The starting design is a 90-residue minibinder that lies against a mostly helical face of its target, a LysR family transcriptional regulator from Burkholderiales.

Target sequence: MTTAPIPWHSRRYQRHGMLPQLVAFEAVVRLGSVTRAADALYMAQPTVSGHLRKLAEALGVRLFVMRGKHLVPTDAALALLTAANEVFDALDRCEQVLATLRGGTRADARLACRPDAIGAAGAA

Starting binder: GEEEYDELNSIKRIILHKSPSGYGGIKVPPRSKLDAEFAGLSAEEAAKEIEKRLKRIEERLKKYPPEEARVNEHNLREARKLLRRLKREL

Predicted starting complex, target first:
Amino acid sequence: MTTAPIPWHSRRYQRHGMLPQLVAFEAVVRLGSVTRAADALYMAQPTVSGHLRKLAEALGVRLFVMRGKHLVPTDAALALLTAANEVFDALDRCEQVLATLRGGTRADARLACRPDAIGAAGAA
Amino acid sequence: GEEEYDELNSIKRIILHKSPSGYGGIKVPPRSKLDAEFAGLSAEEAAKEIEKRLKRIEERLKKYPPEEARVNEHNLREARKLLRRLKREL
Repeated sequence: MTTAPIPWHSRRYQRHGMLPQLVAFEAVVRLGSVTRAADALYMAQPTVSGHLRKLAEALGVRLFVMRGKHLVPTDAALALLTAANEVFDALDRCEQVLATLRGGTRADARLACRPDAIGAAGAA
Repeated sequence: GEEEYDELNSIKRIILHKSPSGYGGIKVPPRSKLDAEFAGLSAEEAAKEIEKRLKRIEERLKKYPPEEARVNEHNLREARKLLRRLKREL
């Protein structure tokens, strides 16, 4: 019996600081350029490249190939992009609720940020 | 390009907010003008408008070289998958 795949919240992903790596990854996919992503994120270009390398190593996949002069995301990168944007959307939804609760009282913050609010985005 | 990327991500989010199997039951303020345009629509009304928008995006993507359209074509397929799921729930 093979073990089930390690879930997205596993210690492997969490211990290696995967969220900054996903941020860099999404920007490179969106902008099509490491240089442009570095500029948009206010990061040095080697920092962005390092995030991409570490992310690819942690996931065991190649994320980009060069085709002519184009930096092309692989099929693995496209699958990861869907997951990355779902993660960012869940965090954005939580932040929008938290911002509303900061305008009210701090007692309300616990009621709005329920455990399933983050996980519900992954069902899609 | 980037305009289609942002629009497609917004559309996916809007579909999920209209869907019982998605973000249903969680109320948050609109994040963008597009979110606000859909906030007052029923799920049925939203699905019809989204279909029109996805068709327009598809036509715009045909004008790009395939390598430049690859990411947006992926996101368009994802949005259409979500829209089909929403329609089944209606």

The binder makes contact through its first helix, a loop and its fourth helix. On the first helix, Glu2 and Tyr5 sit by target Arg30. From the loop, Tyr23, Val28 and Arg31 meet the target's helical stretch from Asp89 to Gln96. The fourth helix brings Glu67, Glu68, Arg70, Val71 and His74 to the region around target Pro73 and Leu78.

All structures and outcomes here are computed, not measured. Each trial edits the best design so far, called the template, and is compared with it.

## Trial 1: Arg13 and Pro30

With Arg13→Leu/Pro30→His, predicted affinity goes down. Leu13, on the first helix, rests against target Asp89, which the arginine only grazed, and His30 in the loop brushes target Gln96. Meanwhile, binder Arg31 loses its salt bridge to Asp89, and binder Val71 leaves target Pro73. Crowding a carboxylate with leucine may be costly, but either edit could be responsible.

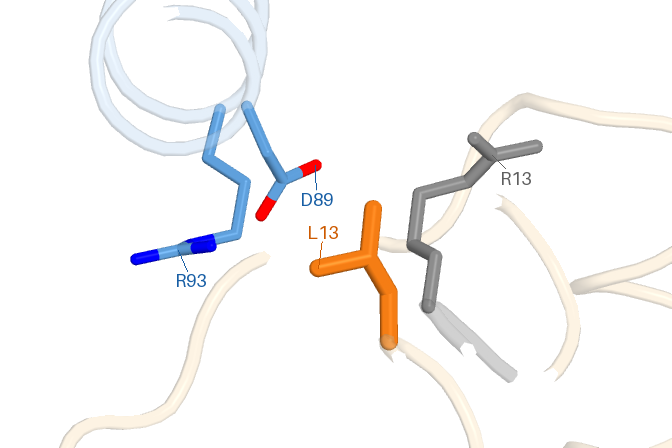
Arg13→Leu near target Asp89 and Arg93, with the old side chain in gray, the new one in orange and target residues in blue. Here and below, any dashes link polar atoms that lie close in one sampled model; the text goes by what most predictions agree on, which may be fewer bonds.

## Trial 2: Arg70

Arg70→Glu is expected to lower affinity sharply. In the template, this fourth-helix arginine forms a salt bridge with target Asp75, hydrogen-bonds to the backbone of Pro73 and lies against Leu78. The variant cannot be placed reliably on the target. Glutamate would face a like charge and has no hydrogen to donate to the backbone, which probably explains the loss.

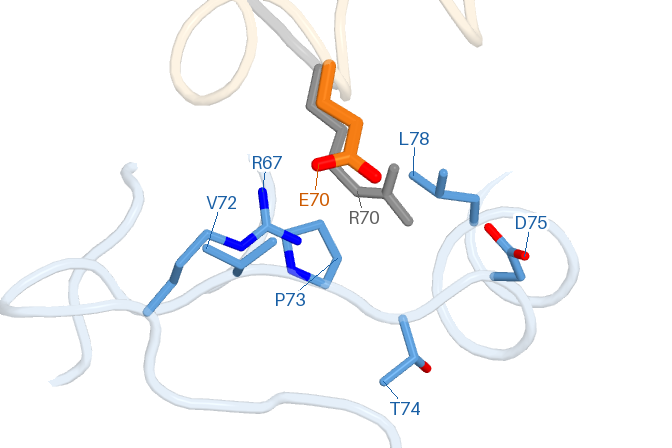
Arg70→Glu beside target Pro73, Asp75 and Leu78.

## Trial 3: Tyr5

Under Tyr5→Lys, modelled affinity falls steeply. The tyrosine hydrogen-bonds to target Glu26 and Asn85 while nestling against Arg30 and Leu81. With lysine, no dependable binding pose emerges. Lysine could in principle pair with Glu26, but a flexible, charged chain seems a poor substitute for a flat ring with a precisely held hydroxyl.

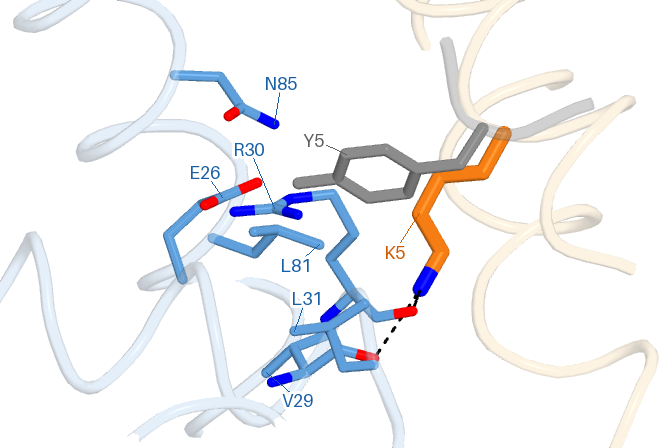
Tyr5→Lys among target Glu26, Arg30, Leu81 and Asn85.

## Trial 4: Glu67 and His74

Glu67→Arg/His74→Leu appears highly unfavorable to predicted binding. On the fourth helix, Glu67 lies against target His70 and Val72, while His74 touches Leu78 and hydrogen-bonds to its backbone and to Thr82. The variant's position on the target is uncertain. Leucine cannot make those bonds, and the new arginine may be repelled by target Arg67, though the two effects cannot be separated.

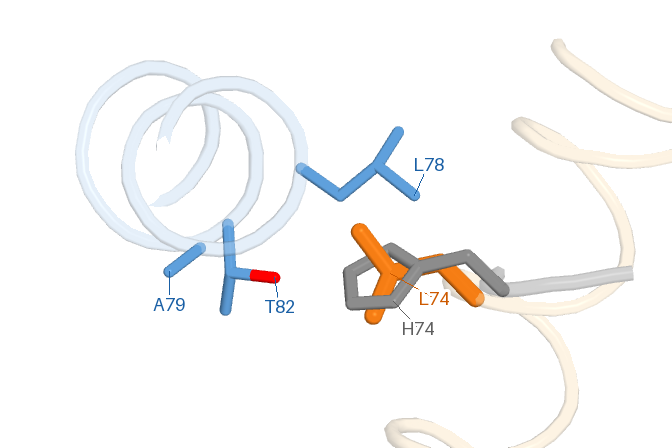
His74→Leu beside target Leu78, Ala79 and Thr82.

## Trial 5: Tyr5 and Asn75

With Tyr5→Glu/Asn75→Gly, computed binding deteriorates badly. No convincing pose remains. Glutamate removes the ring and would bring negative charge toward target Glu26. Binder Asn75 only skims target Leu81, but glycine could loosen the fourth helix, so both edits may contribute.

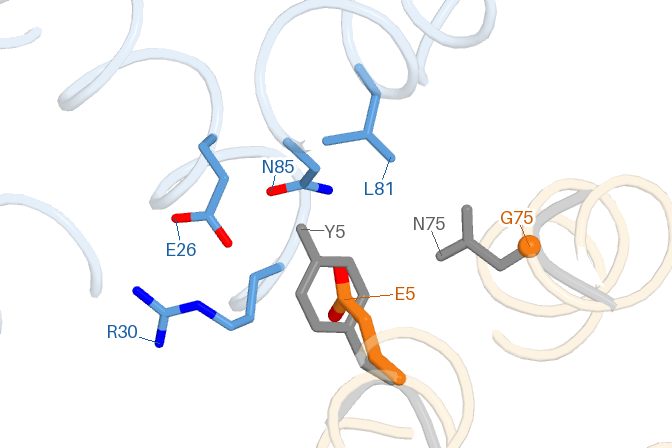
Tyr5→Glu/Asn75→Gly laid onto the earlier design's pose, near target Glu26, Arg30, Leu81 and Asn85.

## Trial 6: Asn9

If Asn9→Leu is made, the binder is predicted to bind better. One helical turn from Tyr5, the asparagine hardly reaches target Asn85, whereas leucine settles against it. Leucine also suits a helix better, and these gains apparently outweigh the contacts lost between binder Glu2 and target Arg30 and between Tyr5 and target Leu81. The variant becomes the template.

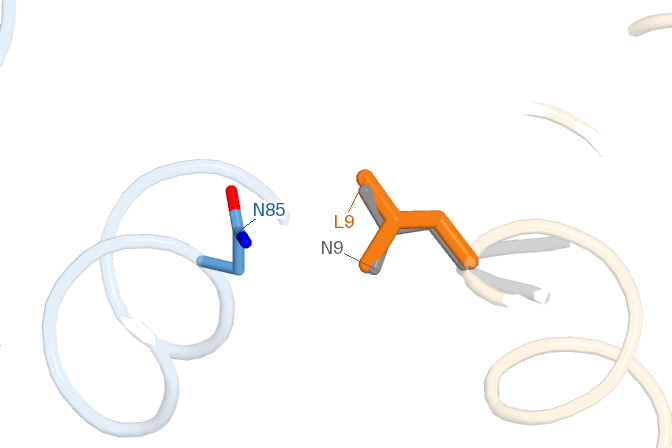
Asn9→Leu next to target Asn85.

## Trial 7: Glu78

For Glu78→Lys, predicted affinity is essentially flat. Both side chains make only glancing contact from the fourth helix with target Thr82, so charge probably matters little here. Elsewhere, binder Glu2 switches from target Arg36 to Arg30, Tyr5 regains target Leu81, and Tyr23 loses a hydrogen bond to target Arg93. The template keeps Glu78.

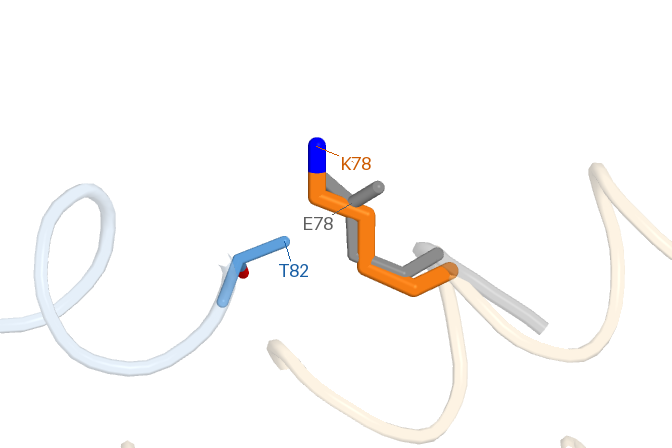
Glu78→Lys near target Thr82.

## Trial 8: Tyr5 and Arg13

Tyr5→Leu/Arg13→Ile is expected to weaken binding greatly. The variant finds no trustworthy fit on the target. Arg13 has little contact with target Asp89 to lose, whereas leucine at position 5 gives up the hydrogen bonds to target Glu26 and Asn85. That makes the missing tyrosine the likelier cause, although this pair cannot prove it.

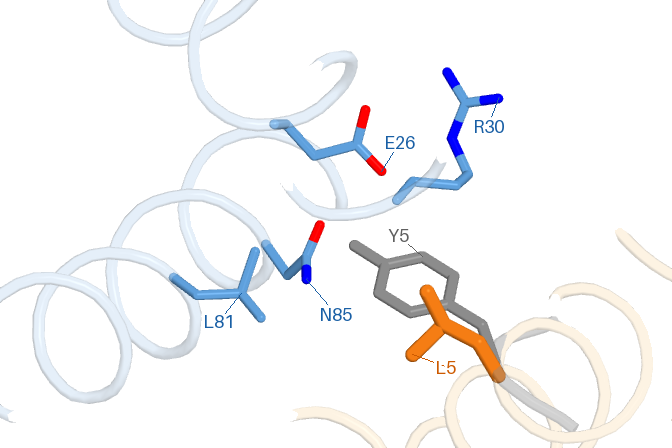
Tyr5→Leu laid onto the earlier design's pose, among target Glu26, Arg30, Leu81 and Asn85.

## Trial 9: Glu2 and His17

Under Glu2→Leu/His17→Glu, modelled affinity goes up. Leu2 gives up a salt bridge to target Arg36 but lies against both Arg30 and Leu31, a sensible setting for a hydrophobic side chain. Farther along the first helix, Glu17 turns a faint contact with target Arg93 into a salt bridge. Arg93 also gains contact with binder Val28 and a hydrogen bond to the backbone of binder Ile26, while losing its bond to Tyr23. Either edit may drive the gain, and both enter the template.

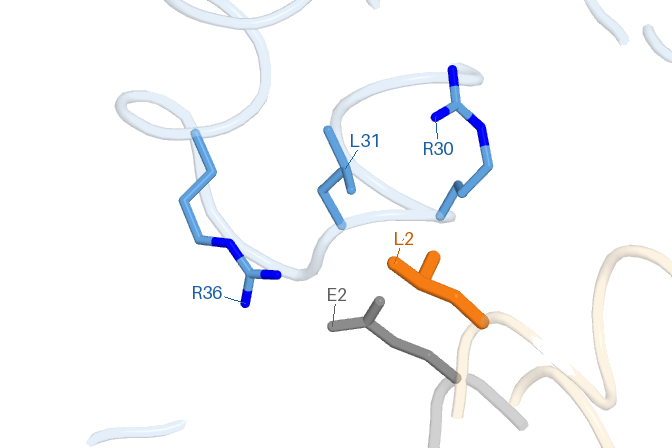
Glu2→Leu beside target Arg30, Leu31 and Arg36.

## Trial 10: Tyr23

Tyr23→Phe appears unfavorable to predicted binding. The ring still leans on target Arg93, but without the hydroxyl, the hydrogen bond to target Asp89 is gone. Binder Glu17 and the Ile26 backbone also release Arg93, and Val28 leaves target Gln96. The hydroxyl seems to help hold this whole patch in register.

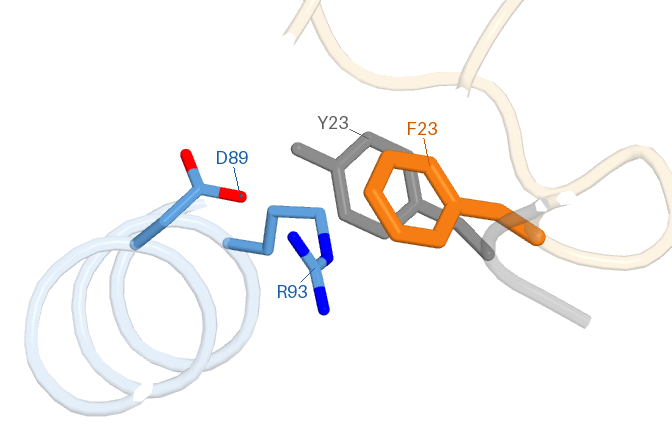
Tyr23→Phe by target Asp89 and Arg93.

## Trial 11: Leu2, Tyr23 and Glu78

With Leu2→Glu/Tyr23→Leu/Glu78→Gln, computed binding deteriorates sharply. Glu2 forms a salt bridge with target Arg30, and Gln78 remains marginal at target Thr82. Leu23 touches target Arg93 but cannot bond to Asp89, and binder Glu17, Ile26 and Val28 all lose their hold on Arg93. This resembles the previous trial, though undoing Leu2 may add to the cost.

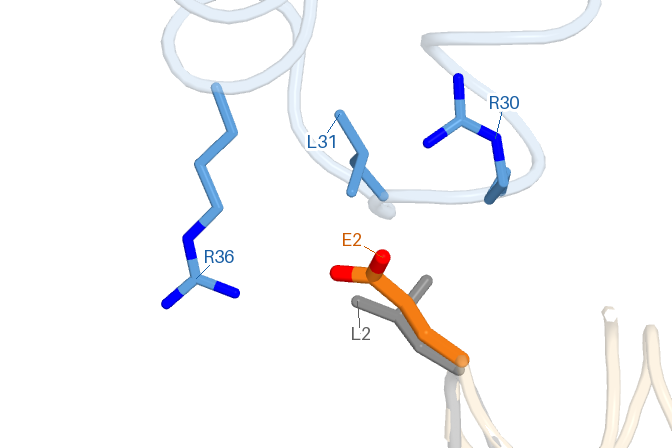
Leu2→Glu near target Arg30, Leu31 and Arg36.

## Trial 12: Tyr23 and Pro29

If Tyr23→Ile/Pro29→Thr is made, the binder is expected to bind worse. Isoleucine loses target Asp89 and scarcely reaches Arg93, while Thr29 in the loop just brushes target Gln96. Binder Ile26 picks up target Val97, but it lets go of Arg93, as do Glu17 and Val28. A short, branched side chain probably cannot span the tyrosine's site, and removing proline may also relax the loop.

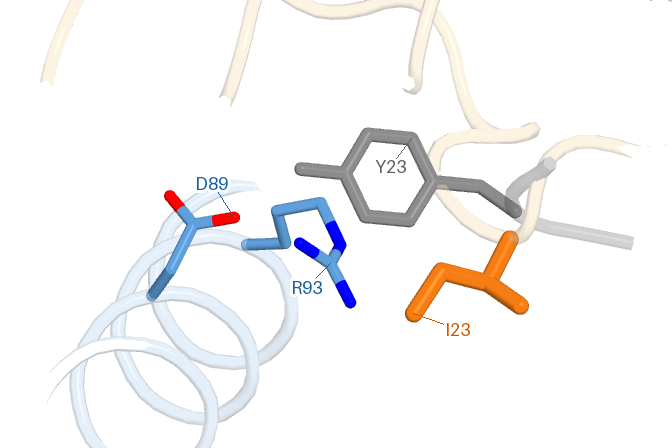
Tyr23→Ile facing target Asp89 and Arg93.

## Trial 13: Arg13 and Ile26

For Arg13→Phe/Ile26→Glu, predicted affinity stays about level. Phe13 spreads across target Asn85, Glu86 and Asp89, where arginine touched only Asp89. Glu26 in the binder's loop forms a salt bridge with target Arg93, but the backbone bond from that position and the Glu17 salt bridge disappear. This looks like an even trade, and neither edit is kept.

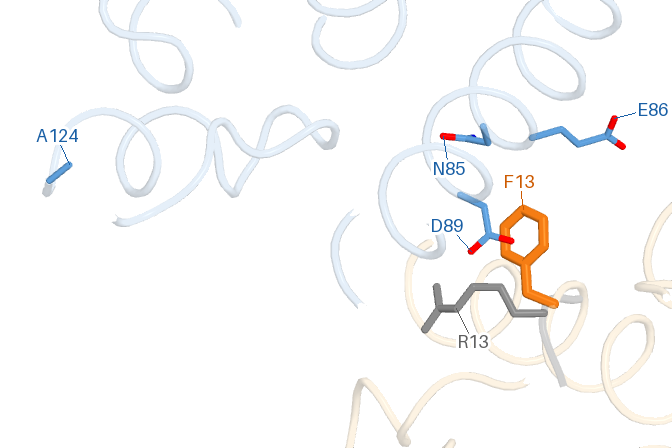
Arg13→Phe against target Asn85, Glu86 and Asp89.

## Trial 14: Leu16, Gly24 and Ile26

Leu16→Arg/Gly24→Ser/Ile26→Arg is expected to raise affinity. Leu16, on the first helix, had no lasting contact, but arginine reaches target Glu86 and forms a salt bridge. In the loop, Arg26 keeps the backbone bond to target Arg93 and adds contact with Val97, plausibly through its long carbon stem. Ser24 lightly touches Arg93. New contacts alongside preserved ones may explain the gain, and all three edits join the template.

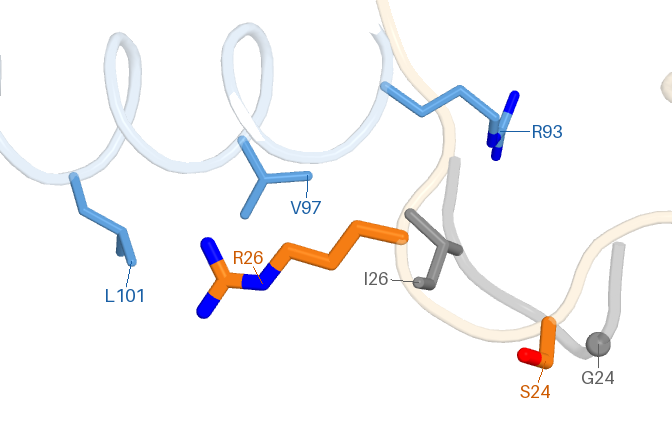
Ile26→Arg and Gly24→Ser near target Arg93, Val97 and Leu101.

## Trial 15: Arg31 and His74

Under Arg31→Asp/His74→Phe, modelled affinity drops. Arg31 forms salt bridges with target Asp89 and Asp92, despite sitting near the like charge of Arg93. Aspartate offers only a hydrogen bond to target Gln96, and binder Glu17 and Arg26 lose their bonds to Arg93. Phe74 stays against target Leu78 but lacks histidine's hydrogen bonds. Both edits remove polar pairings, so either could account for the decline.

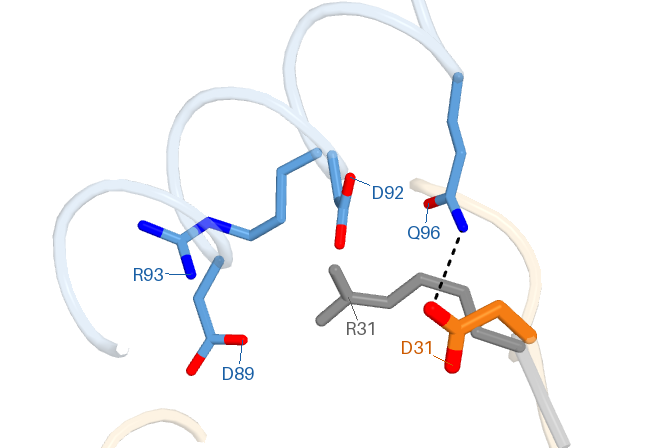
Arg31→Asp by target Asp89, Asp92, Arg93 and Gln96.

## Trial 16: Tyr23 and Arg31

Tyr23→Glu/Arg31→Asn appears very unfavorable to predicted binding. Glu23 makes no consistent contact, and Asn31 only skims target Gln96. Together the edits strip target Asp89 and Asp92 of their loop partners, and binder Glu17 and Arg26 again release target Arg93. Repulsion between Glu23 and Asp89 may compound the loss.

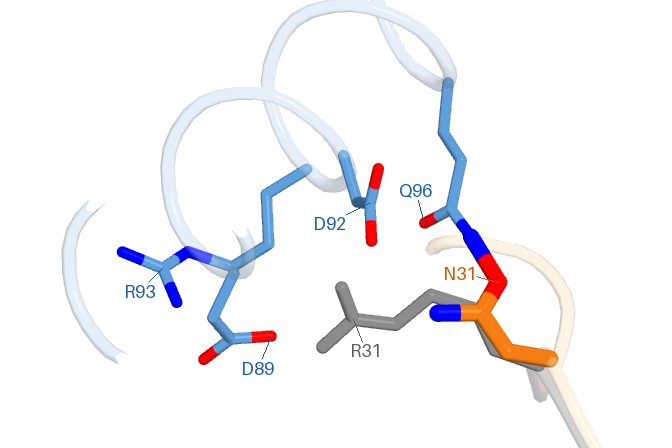
Arg31→Asn near target Asp89, Asp92, Arg93 and Gln96.

## Trial 17: Tyr23

With Tyr23→Arg, computed binding deteriorates. Arginine might seem a natural partner for target Asp89, yet it settles on nothing, perhaps because target Arg93 is so close. Binder Arg13 gains contact with Asp89, but Glu17, Arg26 and Val28 lose Arg93. The site seems to favor a neutral ring that can both rest on the arginine and bond to the aspartate.

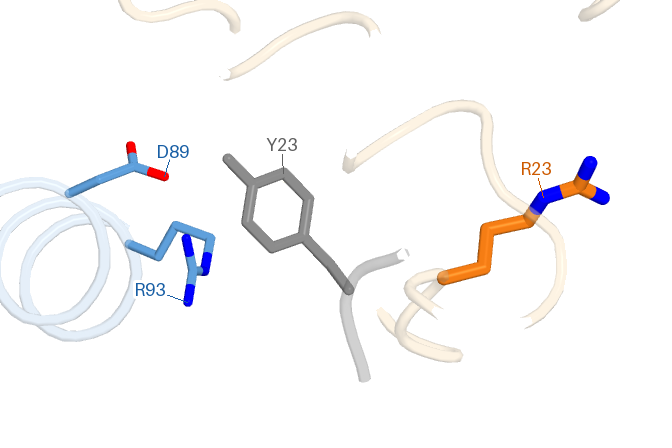
Tyr23→Arg by target Asp89 and Arg93.

## Trial 18: Glu17 and Arg31

If Glu17→Asp/Arg31→Tyr is made, the binder is predicted to bind worse. Asp17 preserves the salt bridge to target Arg93. Tyr31 lies against target Asp92 and Gln96 and hydrogen-bonds to the Arg93 backbone, but forfeits arginine's salt bridges. Binder Tyr23 also loses Asp89, and Arg26 loses its bond to Arg93. The missing positive charge is a plausible cause, though the shorter Asp17 could also shift the fit.

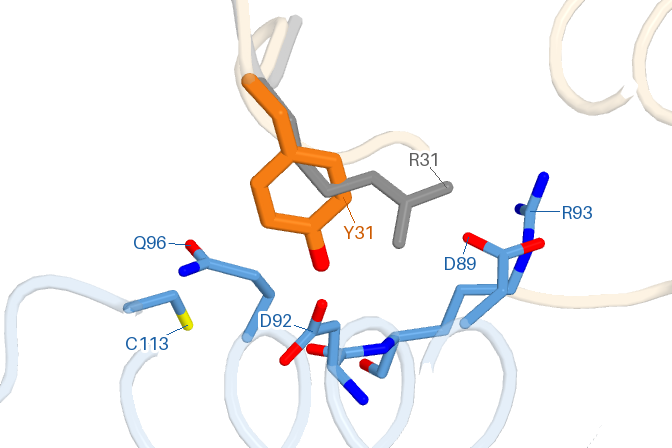
Arg31→Tyr among target Asp89, Asp92, Arg93 and Gln96.

## What this target wants

The best design comes from trial 14 and carries Glu2→Leu/Asn9→Leu/Leu16→Arg/His17→Glu/Gly24→Ser/Ile26→Arg. It is predicted to bind far better than the start, with a confidently modelled interface.

Final binder: GLEEYDELLSIKRIIREKSPSGYSGRKVPPRSKLDAEFAGLSAEEAAKEIEKRLKRIEERLKKYPPEEARVNEHNLREARKLLRRLKREL

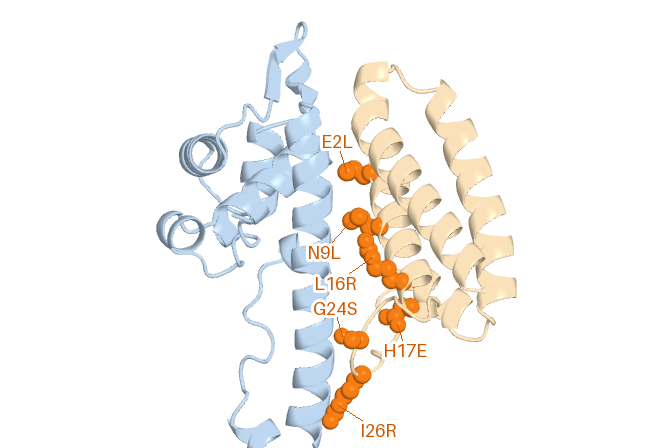
The final complex, with the target in pale blue, the binder in pale orange and side chains that differ from the start as orange spheres.

The predictions favor keeping three binder residues that were each tested alone: Tyr5 for target Glu26 and Asn85, Tyr23 for target Asp89 and Arg93, and Arg70 for target Asp75 and the Pro73 backbone. They also favor a positive Arg31 facing the target's aspartates and a hydrogen-bonding His74 by target Leu78 and Thr82, although those were only changed alongside other edits.

Around this core, they favor leucine at binder position 9, against target Asn85. With individual credit less certain, they also favor leucine at 2, arginine at 16 for target Glu86, glutamate at 17 for target Arg93, and serine at 24 with arginine at 26. Binder position 78 appears tolerant.

The changes to avoid, on these predictions, are replacing either tyrosine, placing acidic side chains opposite the target's aspartates, and trading well-placed hydrogen bonds for hydrophobic bulk alone.